# Reading the Arginine Face of MraZ

The most distinctive feature of this site is an arginine on a target helix, with two more arginines close by and a phenylalanine just beyond. The target is MraZ, a bacterial transcriptional regulator, here from a candidate phylum.

Target sequence: MFLGEYKHNLTKGNRLALPSKVRNEIETSEIVLARGFEACILGYQKSTWEEISKTELAKPVSEMEARKIRRQLFSGAILIEIDQQGRVVVPKNLLGYAKIKDEAMVIGAGDHFEIWDSLTWKNYKEENYGSP

The binder is a small protein of 87 residues, built from helices.

Starting design: SIKQMREYLRLAEQAKTLEEAQFALLDLIAALFQGGALTPREASDFVLDLARARNNGDEAQMREVMHELERRANAYAREMRRRGIGH

Folding the sequences together gives this model.
Amino acid sequence: MFLGEYKHNLTKGNRLALPSKVRNEIETSEIVLARGFEACILGYQKSTWEEISKTELAKPVSEMEARKIRRQLFSGAILIEIDQQGRVVVPKNLLGYAKIKDEAMVIGAGDHFEIWDSLTWKNYKEENYGSP
Amino acid sequence: SIKQMREYLRLAEQAKTLEEAQFALLDLIAALFQGGALTPREASDFVLDLARARNNGDEAQMREVMHELERRANAYAREMRRRGIGH
């Protein structure tokens, strides 16, 4: 189960250290990164990605919304390795999608985690949960 | 259905971009999965293979995945004919 909010900076080579609380919940050295439905990156361990894939692939091919969701989620998905220091290289396409420049916010969302630009996350919270 | 699978494969073969090919092949994967021709793991692996090919601009890899999915669709169609289903 992924929990908490953690500020981390991108380092050289678009590397991002996964917070220890996030890294410790990942069973293997591999995760899947994908585009979120907000301006963020979704992070899944591979076993959870298989369950999400099953759910989305079961939706009727005749339904435009189902196809739209699958194209959003699957077309930019990438399986990546976590290095020995607990870091991942975040693909430039996903950084561009999420508009992440320097400071990221990694949040736990239960069965997955999310990577946001810190300012984008602050604004999202203000819009949806009120100002601090 | 077998008819939908053939249509998606045709669209992928006629695609002018890797994006168009990928989108058609994602629909094919869904149809094969719903028809029971792919396990959840196989379908998930194909999704990731397509995305890797797209991300790398790898037309050869995209074509290889397309051909494997075509083989699966043809095998499924033969099996359904033997069972008298999906004519």

That arginine is Arg71 of the target. Its neighbors Arg67 and Arg70 add positive charge, while Phe74 offers an aromatic surface. Around them lie greasy spots at Leu57 and Val61, a charged pair at Lys46 and Glu50, and a pocket-like region near Val32 and Trp49. The loop from Lys59 to Val61 exposes some of its backbone. A binder therefore meets charge, grease and polar backbone within one small area.

Structures and outcomes here are both computed: each verdict is a modelled shift in binding, and nobody has measured it. Each design below is compared with the baseline, meaning the best design so far.

## Helix 4 and the start of helix 3

The first design puts glutamate in place of Ala60, on the binder's helix 4. It is expected to leave affinity about where it was, so the starting design remains the baseline. Neither the alanine nor the glutamate makes a steady contact with the target. The likely reason is simple: a new negative charge has little effect where no target residue is near enough to feel it.

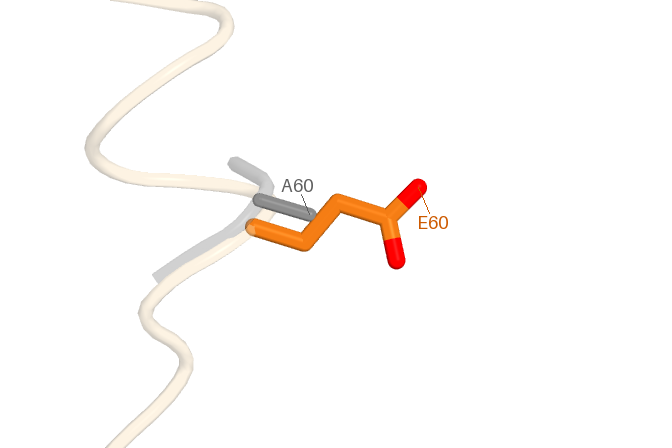
Glutamate in place of the binder's Ala60, with the old side chain in gray and the new one in orange; no target residue is close enough to be drawn in blue. Each close-up shows one of several predicted models, with close polar atoms joined by dashes; the text counts only contacts that most of the models share.

The next design places glycine at Pro40, in the binder's helix 3. This swap is favored by the calculation and becomes the new baseline. The contacts do not explain why. Proline rests against the target's Lys54, whereas glycine, with no side chain to offer, only grazes Lys54 and Glu50. The design is predicted to improve while losing contact here, so the benefit must come from something the contact picture does not show.

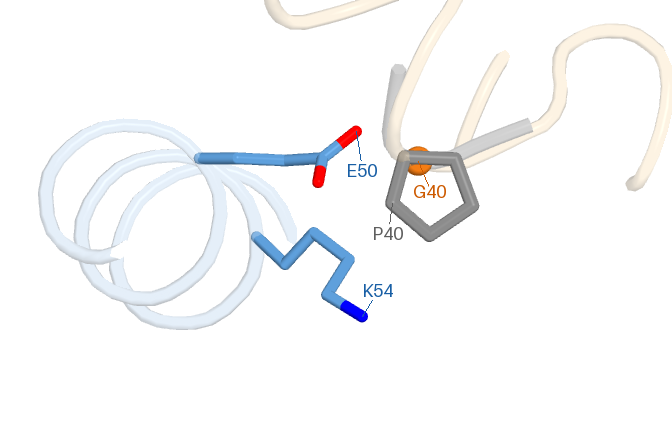
Glycine in place of the binder's Pro40, near the target's Glu50 and Lys54.

## The arginines and Phe74

Two neighbors on the binder's helix 2 change together: glutamine replaces Leu26, and leucine replaces Asp27. The pair is strongly disfavored by the calculation, and the baseline stays. In the baseline, Leu26 sits against the target's Arg71 and Phe74, and Asp27 forms a salt bridge with Arg71. The model finds no reliable placement for the changed binder, so its new contacts cannot be read. The swaps plausibly put a polar group where grease was useful and grease where charge was useful, but this design cannot say which matters more.

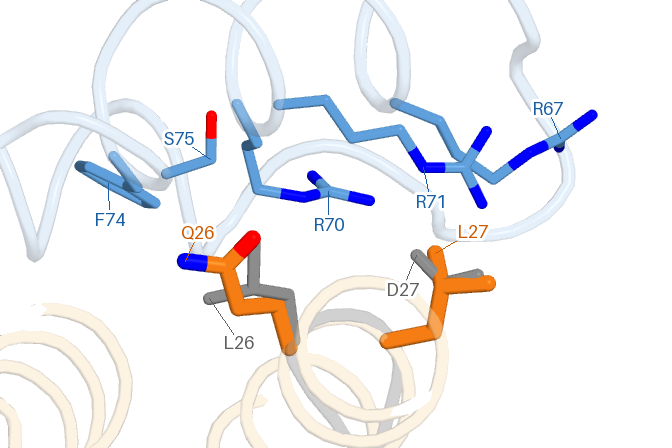
Glutamine in place of the binder's Leu26 and leucine in place of Asp27, laid onto the earlier design's pose, near the target's Arg67, Arg70, Arg71, Phe74 and Ser75.

## Val61 and helix 1

Here phenylalanine replaces Tyr8 on the binder's helix 1, and glutamate replaces Ala60 once more. Together they are expected to enhance affinity, and both are carried into the new baseline. The tyrosine and the phenylalanine each pack against the target's Val61, and position 60 again touches nothing steadily. Since the glutamate alone made almost no difference in the starting design, the phenylalanine is the likelier source of the gain, though it is not tested alone. Losing a polar hydroxyl beside a greasy valine would fit.

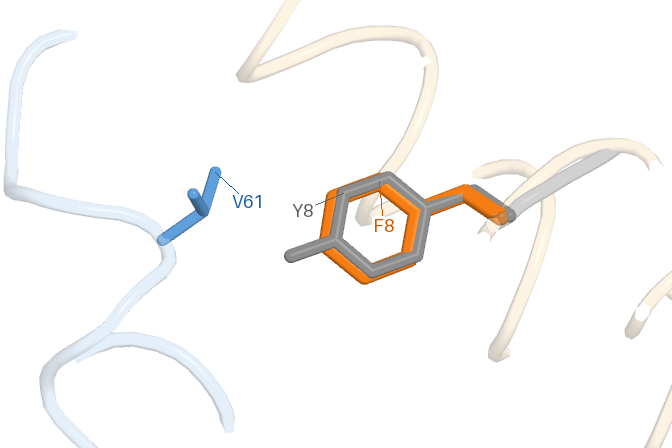
Phenylalanine in place of the binder's Tyr8, near the target's Val61.

Further along helix 1, arginine takes the place of the binder's Glu13. The calculation sees practically no difference, and the baseline is kept. This swap reverses a charge, yet neither side chain has a steady contact with the target. As at position 60, distance is the probable explanation.

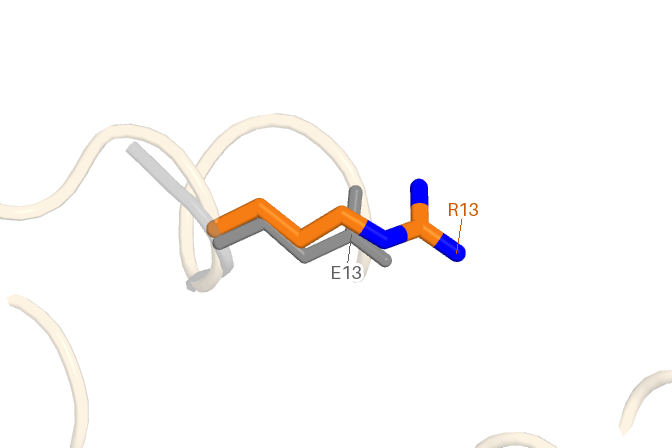
Arginine in place of the binder's Glu13, with no target residue close enough to be drawn.

## Arg71 up close

On helix 2, glutamine replaces the binder's Phe23. The design is expected to reduce affinity severely, and the baseline stands. Both side chains pack against the target's Arg71, so the list of contacts hardly changes. What changes is the kind of surface: a broad aromatic ring gives way to a smaller, polar chain. The inference is that Arg71 needs that ring as a partner, and that merely touching it is not enough.

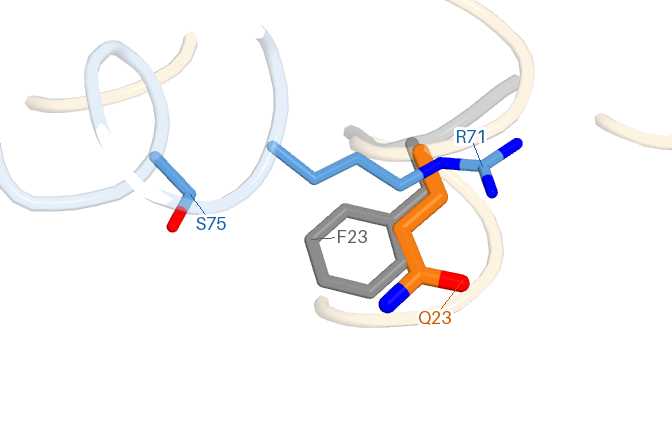
Glutamine in place of the binder's Phe23, near the target's Arg71 and Ser75.

Four positions along, asparagine replaces the binder's Asp27. Affinity is expected to fall, so this swap is not kept. The aspartate packs against the target's Arg67 and forms a salt bridge with Arg71. Asparagine is almost the same size but carries no charge, and it makes only faint contact with Val61, Arg67 and Arg70. The binder's Leu26 also loses its contact with Arg71. Loss of the negative charge among the target's arginines is the natural reading.

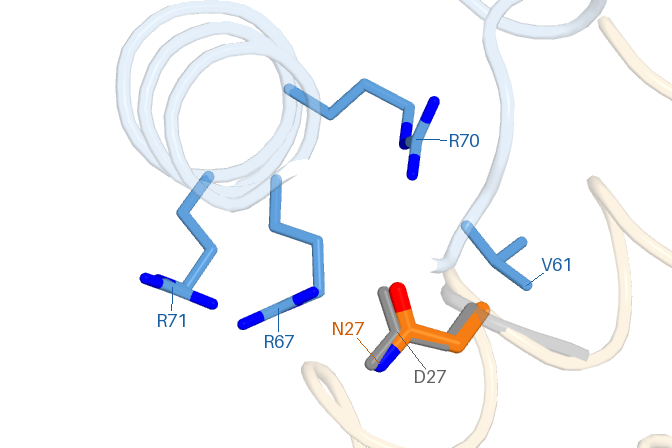
Asparagine in place of the binder's Asp27, near the target's Val61, Arg67, Arg70 and Arg71.

## From the Asn93 edge to Leu57 and Lys46

At the far end of helix 3, lysine replaces the binder's Asn55. Predicted affinity hardly moves, and the baseline is unchanged. Asparagine has only light contact with the target's Ile78 and Asn93, while the longer lysine packs against Ile78. That extra contact brings no predicted benefit, perhaps because a charged side chain gains little from a greasy neighbor.

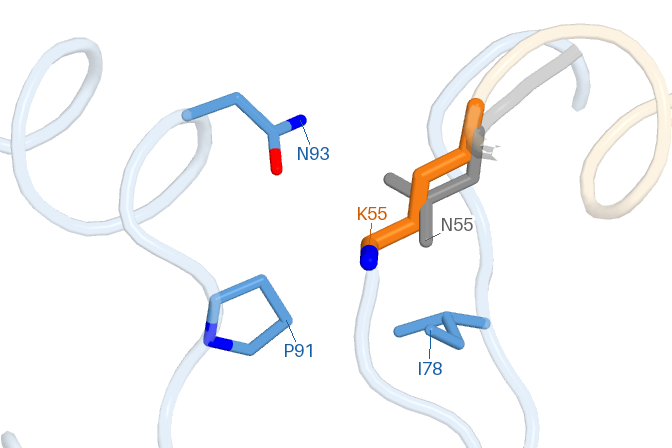
Lysine in place of the binder's Asn55, near the target's Ile78, Pro91 and Asn93.

The next design combines glycine in place of Ala30, on the binder's helix 2, with glutamate in place of Asp45, on helix 3. It is heavily disfavored by the calculation, and neither swap is carried forward. Ala30 packs against the target's Leu57, but glycine barely reaches Leu57, Val61 or Arg70. Asp45 has a salt bridge with the target's Lys46, despite sitting near the like-charged Glu50; the longer glutamate has no steady contact. Elsewhere, the binder's Leu26 loses Arg71 and Asp27 loses Arg67, while Leu48 gains Ala77. Lost packing and a lost charge pair could both contribute, and their shares cannot be separated.

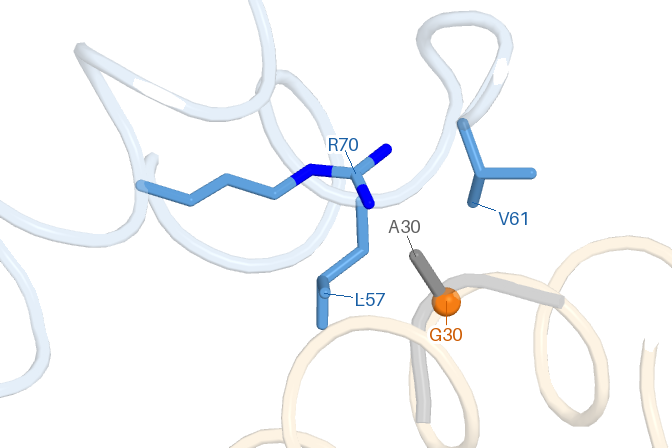
Glycine in place of the binder's Ala30, near the target's Leu57, Val61 and Arg70.

## Val61, Trp49 and the Lys59 loop

Two swaps come together again: leucine for the binder's Phe8 on helix 1, and alanine for its Leu48 on helix 3. Affinity is expected to drop sharply, and the baseline remains. Phe8 packs against the target's Val61, which leucine barely meets, although the binder's Gln4 and Asp27 move onto that valine. Leu48 packs against the target's Val32 and Trp49; alanine has no steady contact. Asp45 also loses its salt bridge with Lys46. Both positions lose side-chain bulk, so the blame stays shared here.

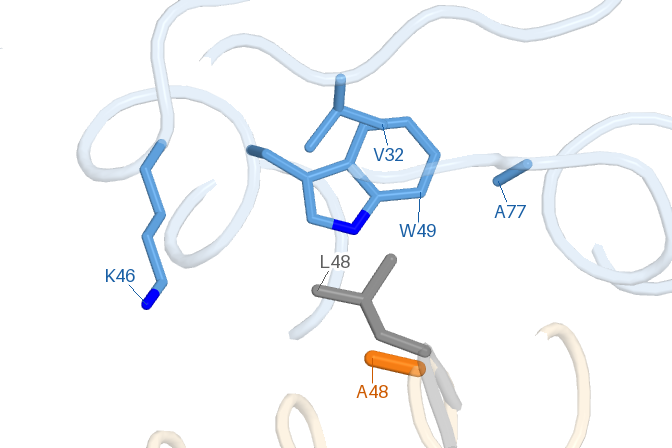
Alanine in place of the binder's Leu48, near the target's Val32, Lys46, Trp49 and Ala77.

Next, arginine replaces the binder's Gln34, at the end of helix 2. This swap is disfavored by the calculation, and glutamine stays. The glutamine side chain hydrogen-bonds to the target's backbone at Leu57 and Lys59 and packs against Ala58. Arginine bonds to the backbone at Ala58 instead and packs against Ala58, Lys59 and Pro60. It touches more of the loop, but it brings a positive charge next to the target's Lys59, which may be the cost.

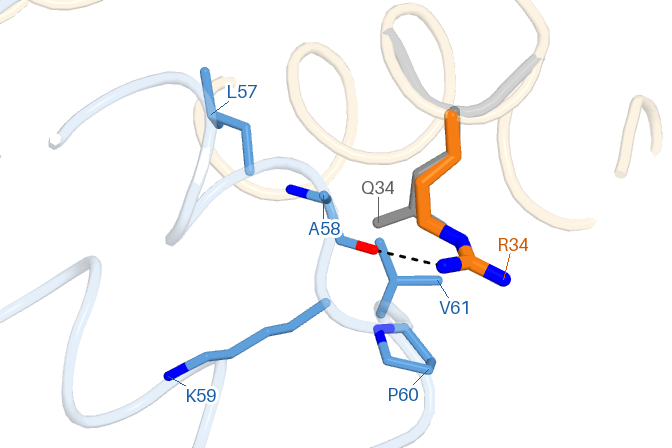
Arginine in place of the binder's Gln34, near the target's Leu57, Ala58, Lys59, Pro60 and Val61.

Alanine now replaces the binder's Leu48 with no other change. Even alone, it is expected to reduce affinity greatly, and the baseline holds. The contacts with the target's Val32 and Trp49 disappear. So do two nearby ones, between the binder's Ser44 and the target's Glu50 and between Asp45 and Lys46. Alanine is probably too small to fill the space. This swap alone could account for much of the earlier paired loss, which leaves leucine at position 8 unjudged.

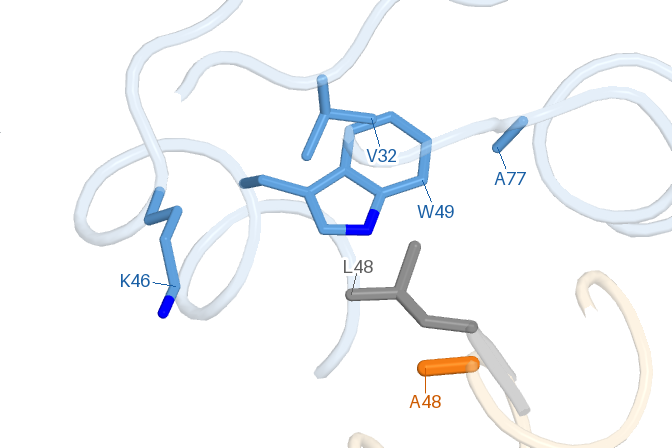
Alanine in place of the binder's Leu48 as a single swap, near the target's Val32, Lys46, Trp49 and Ala77.

## Helix 2 beside Val61

In this design leucine replaces the binder's Ala31. The swap is favored by the calculation and joins the baseline. Alanine only brushes the target's Val61, while leucine packs against it. A larger greasy side chain beside a greasy valine is a sensible source for the predicted gain.

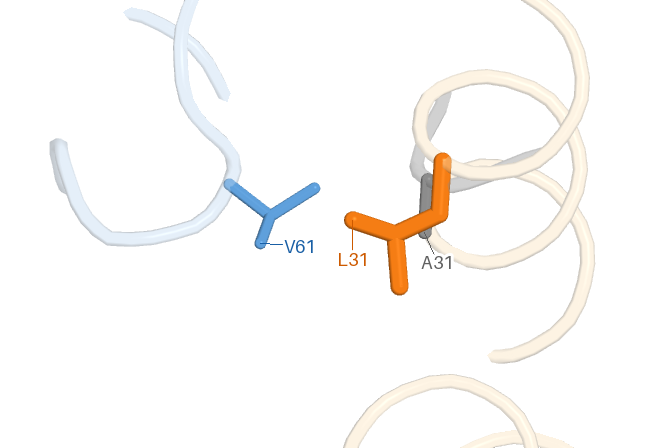
Leucine in place of the binder's Ala31, near the target's Val61.

## Tight spots at Ala77, Phe74 and Leu57

Two aromatic residues arrive at once: tryptophan in place of the binder's Gln34, and phenylalanine in place of its Ala51 on helix 3. The pair is expected to cost a great deal of affinity, and the baseline stays. Gln34 now hydrogen-bonds to the target's backbone at Leu57, Ala58 and Lys59, and Ala51 packs against the target's Ala77. With both swaps, the model cannot settle on a dependable pose. Excess bulk is a fair suspicion, but neither position can be blamed separately.

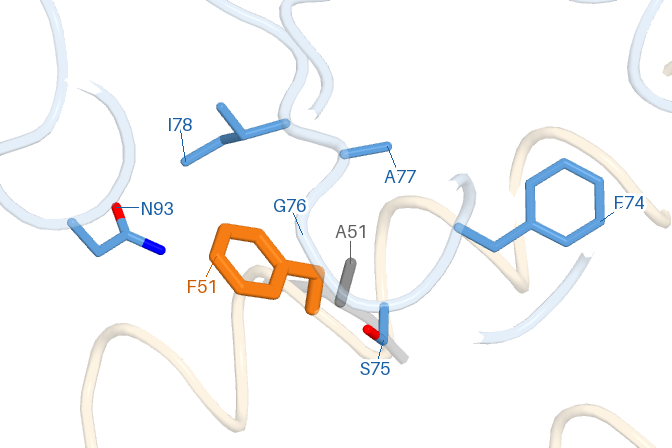
Phenylalanine in place of the binder's Ala51, near the target's Phe74, Ser75, Gly76, Ala77, Ile78 and Asn93.

Tryptophan then replaces the binder's Val47, on helix 3. The calculation disfavors it strongly, and valine is retained. Valine packs against the target's Phe74; tryptophan keeps that contact and adds Ser53, Leu57 and Arg70. The binder's Ala43 and Leu48 also gain contacts, with Leu57 and Ala77. But Leu26 loses Phe74, and both Ile29 and Ala30 lose Leu57. The large ring probably pushes the neighboring packing out of place, a loss its own contacts do not repay.

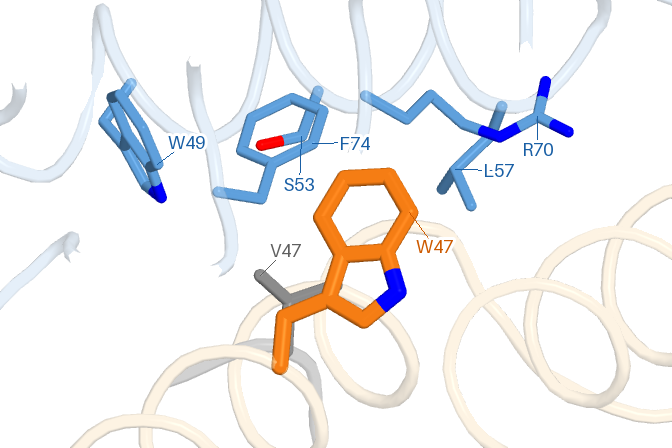
Tryptophan in place of the binder's Val47, near the target's Trp49, Ser53, Leu57, Arg70 and Phe74.

Another pair puts glycine at the binder's Ala43, on helix 3, and arginine at its Glu60, on helix 4. Predicted affinity is essentially unchanged, and the baseline is kept. Alanine and glycine both touch the target's Leu57 only lightly, and neither residue at position 60 has a steady contact. With so little at stake at either position, a flat result is unsurprising.

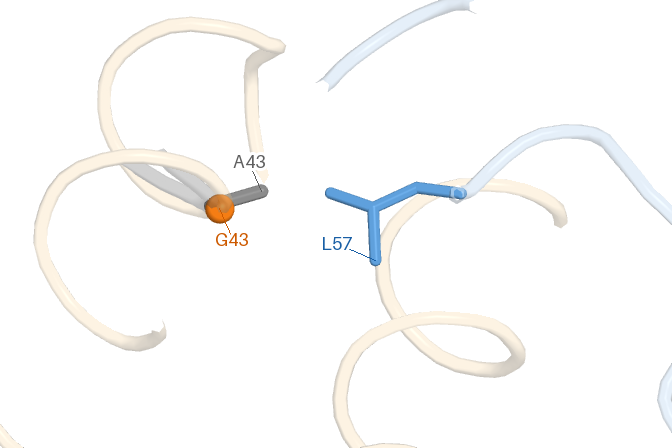
Glycine in place of the binder's Ala43, near the target's Leu57.

## The assembled interface

The best design overall is the baseline that gained leucine at position 31. It also carries glycine at 40, phenylalanine at 8 and glutamate at 60, and its predicted affinity is far better than the starting design's.

Best design: SIKQMREFLRLAEQAKTLEEAQFALLDLIALLFQGGALTGREASDFVLDLARARNNGDEEQMREVMHELERRANAYAREMRRRGIGH

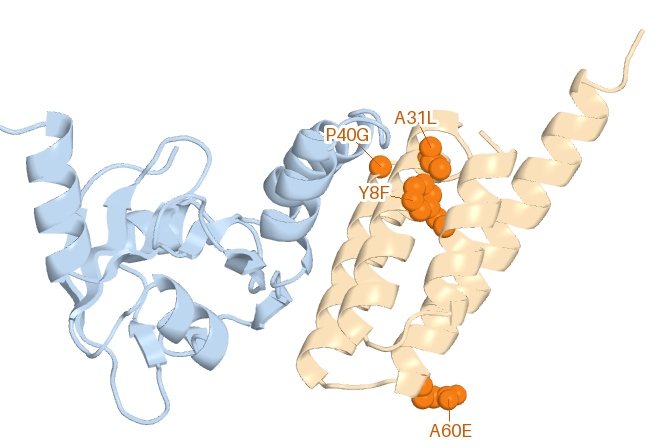
The whole complex, with the target in pale blue, the binder in pale orange, and the side chains that differ from the starting design as orange spheres.

## What this target wants from a binder

The predictions favor a binder whose helix 2 covers the arginines. Position 23 needs an aromatic ring against the target's Arg71, and position 27 needs a negative charge, which in the best design pairs with Arg70 and Arg71. Leucine at 26 suits Phe74, though it was only changed together with position 27.

Val61 favors greasy partners: leucine at 31 and, probably, phenylalanine at 8. On helix 3, leucine at 48 is needed to fill the space by Val32 and Trp49, and valine at 47 fits Phe74 where tryptophan does not. Glutamine at 34 suits the loop backbone better than arginine. Small alanines at 30 and 51 and aspartate at 45 look worth keeping, but they were only changed in pairs.

Glycine at 40 is favored for reasons the contacts do not reveal. Positions 13 and 60 appear free to vary, as does 55 at the interface's edge. What to avoid is losing charge beside the arginines, trimming leucine at 48, or forcing bulk into places that are already filled.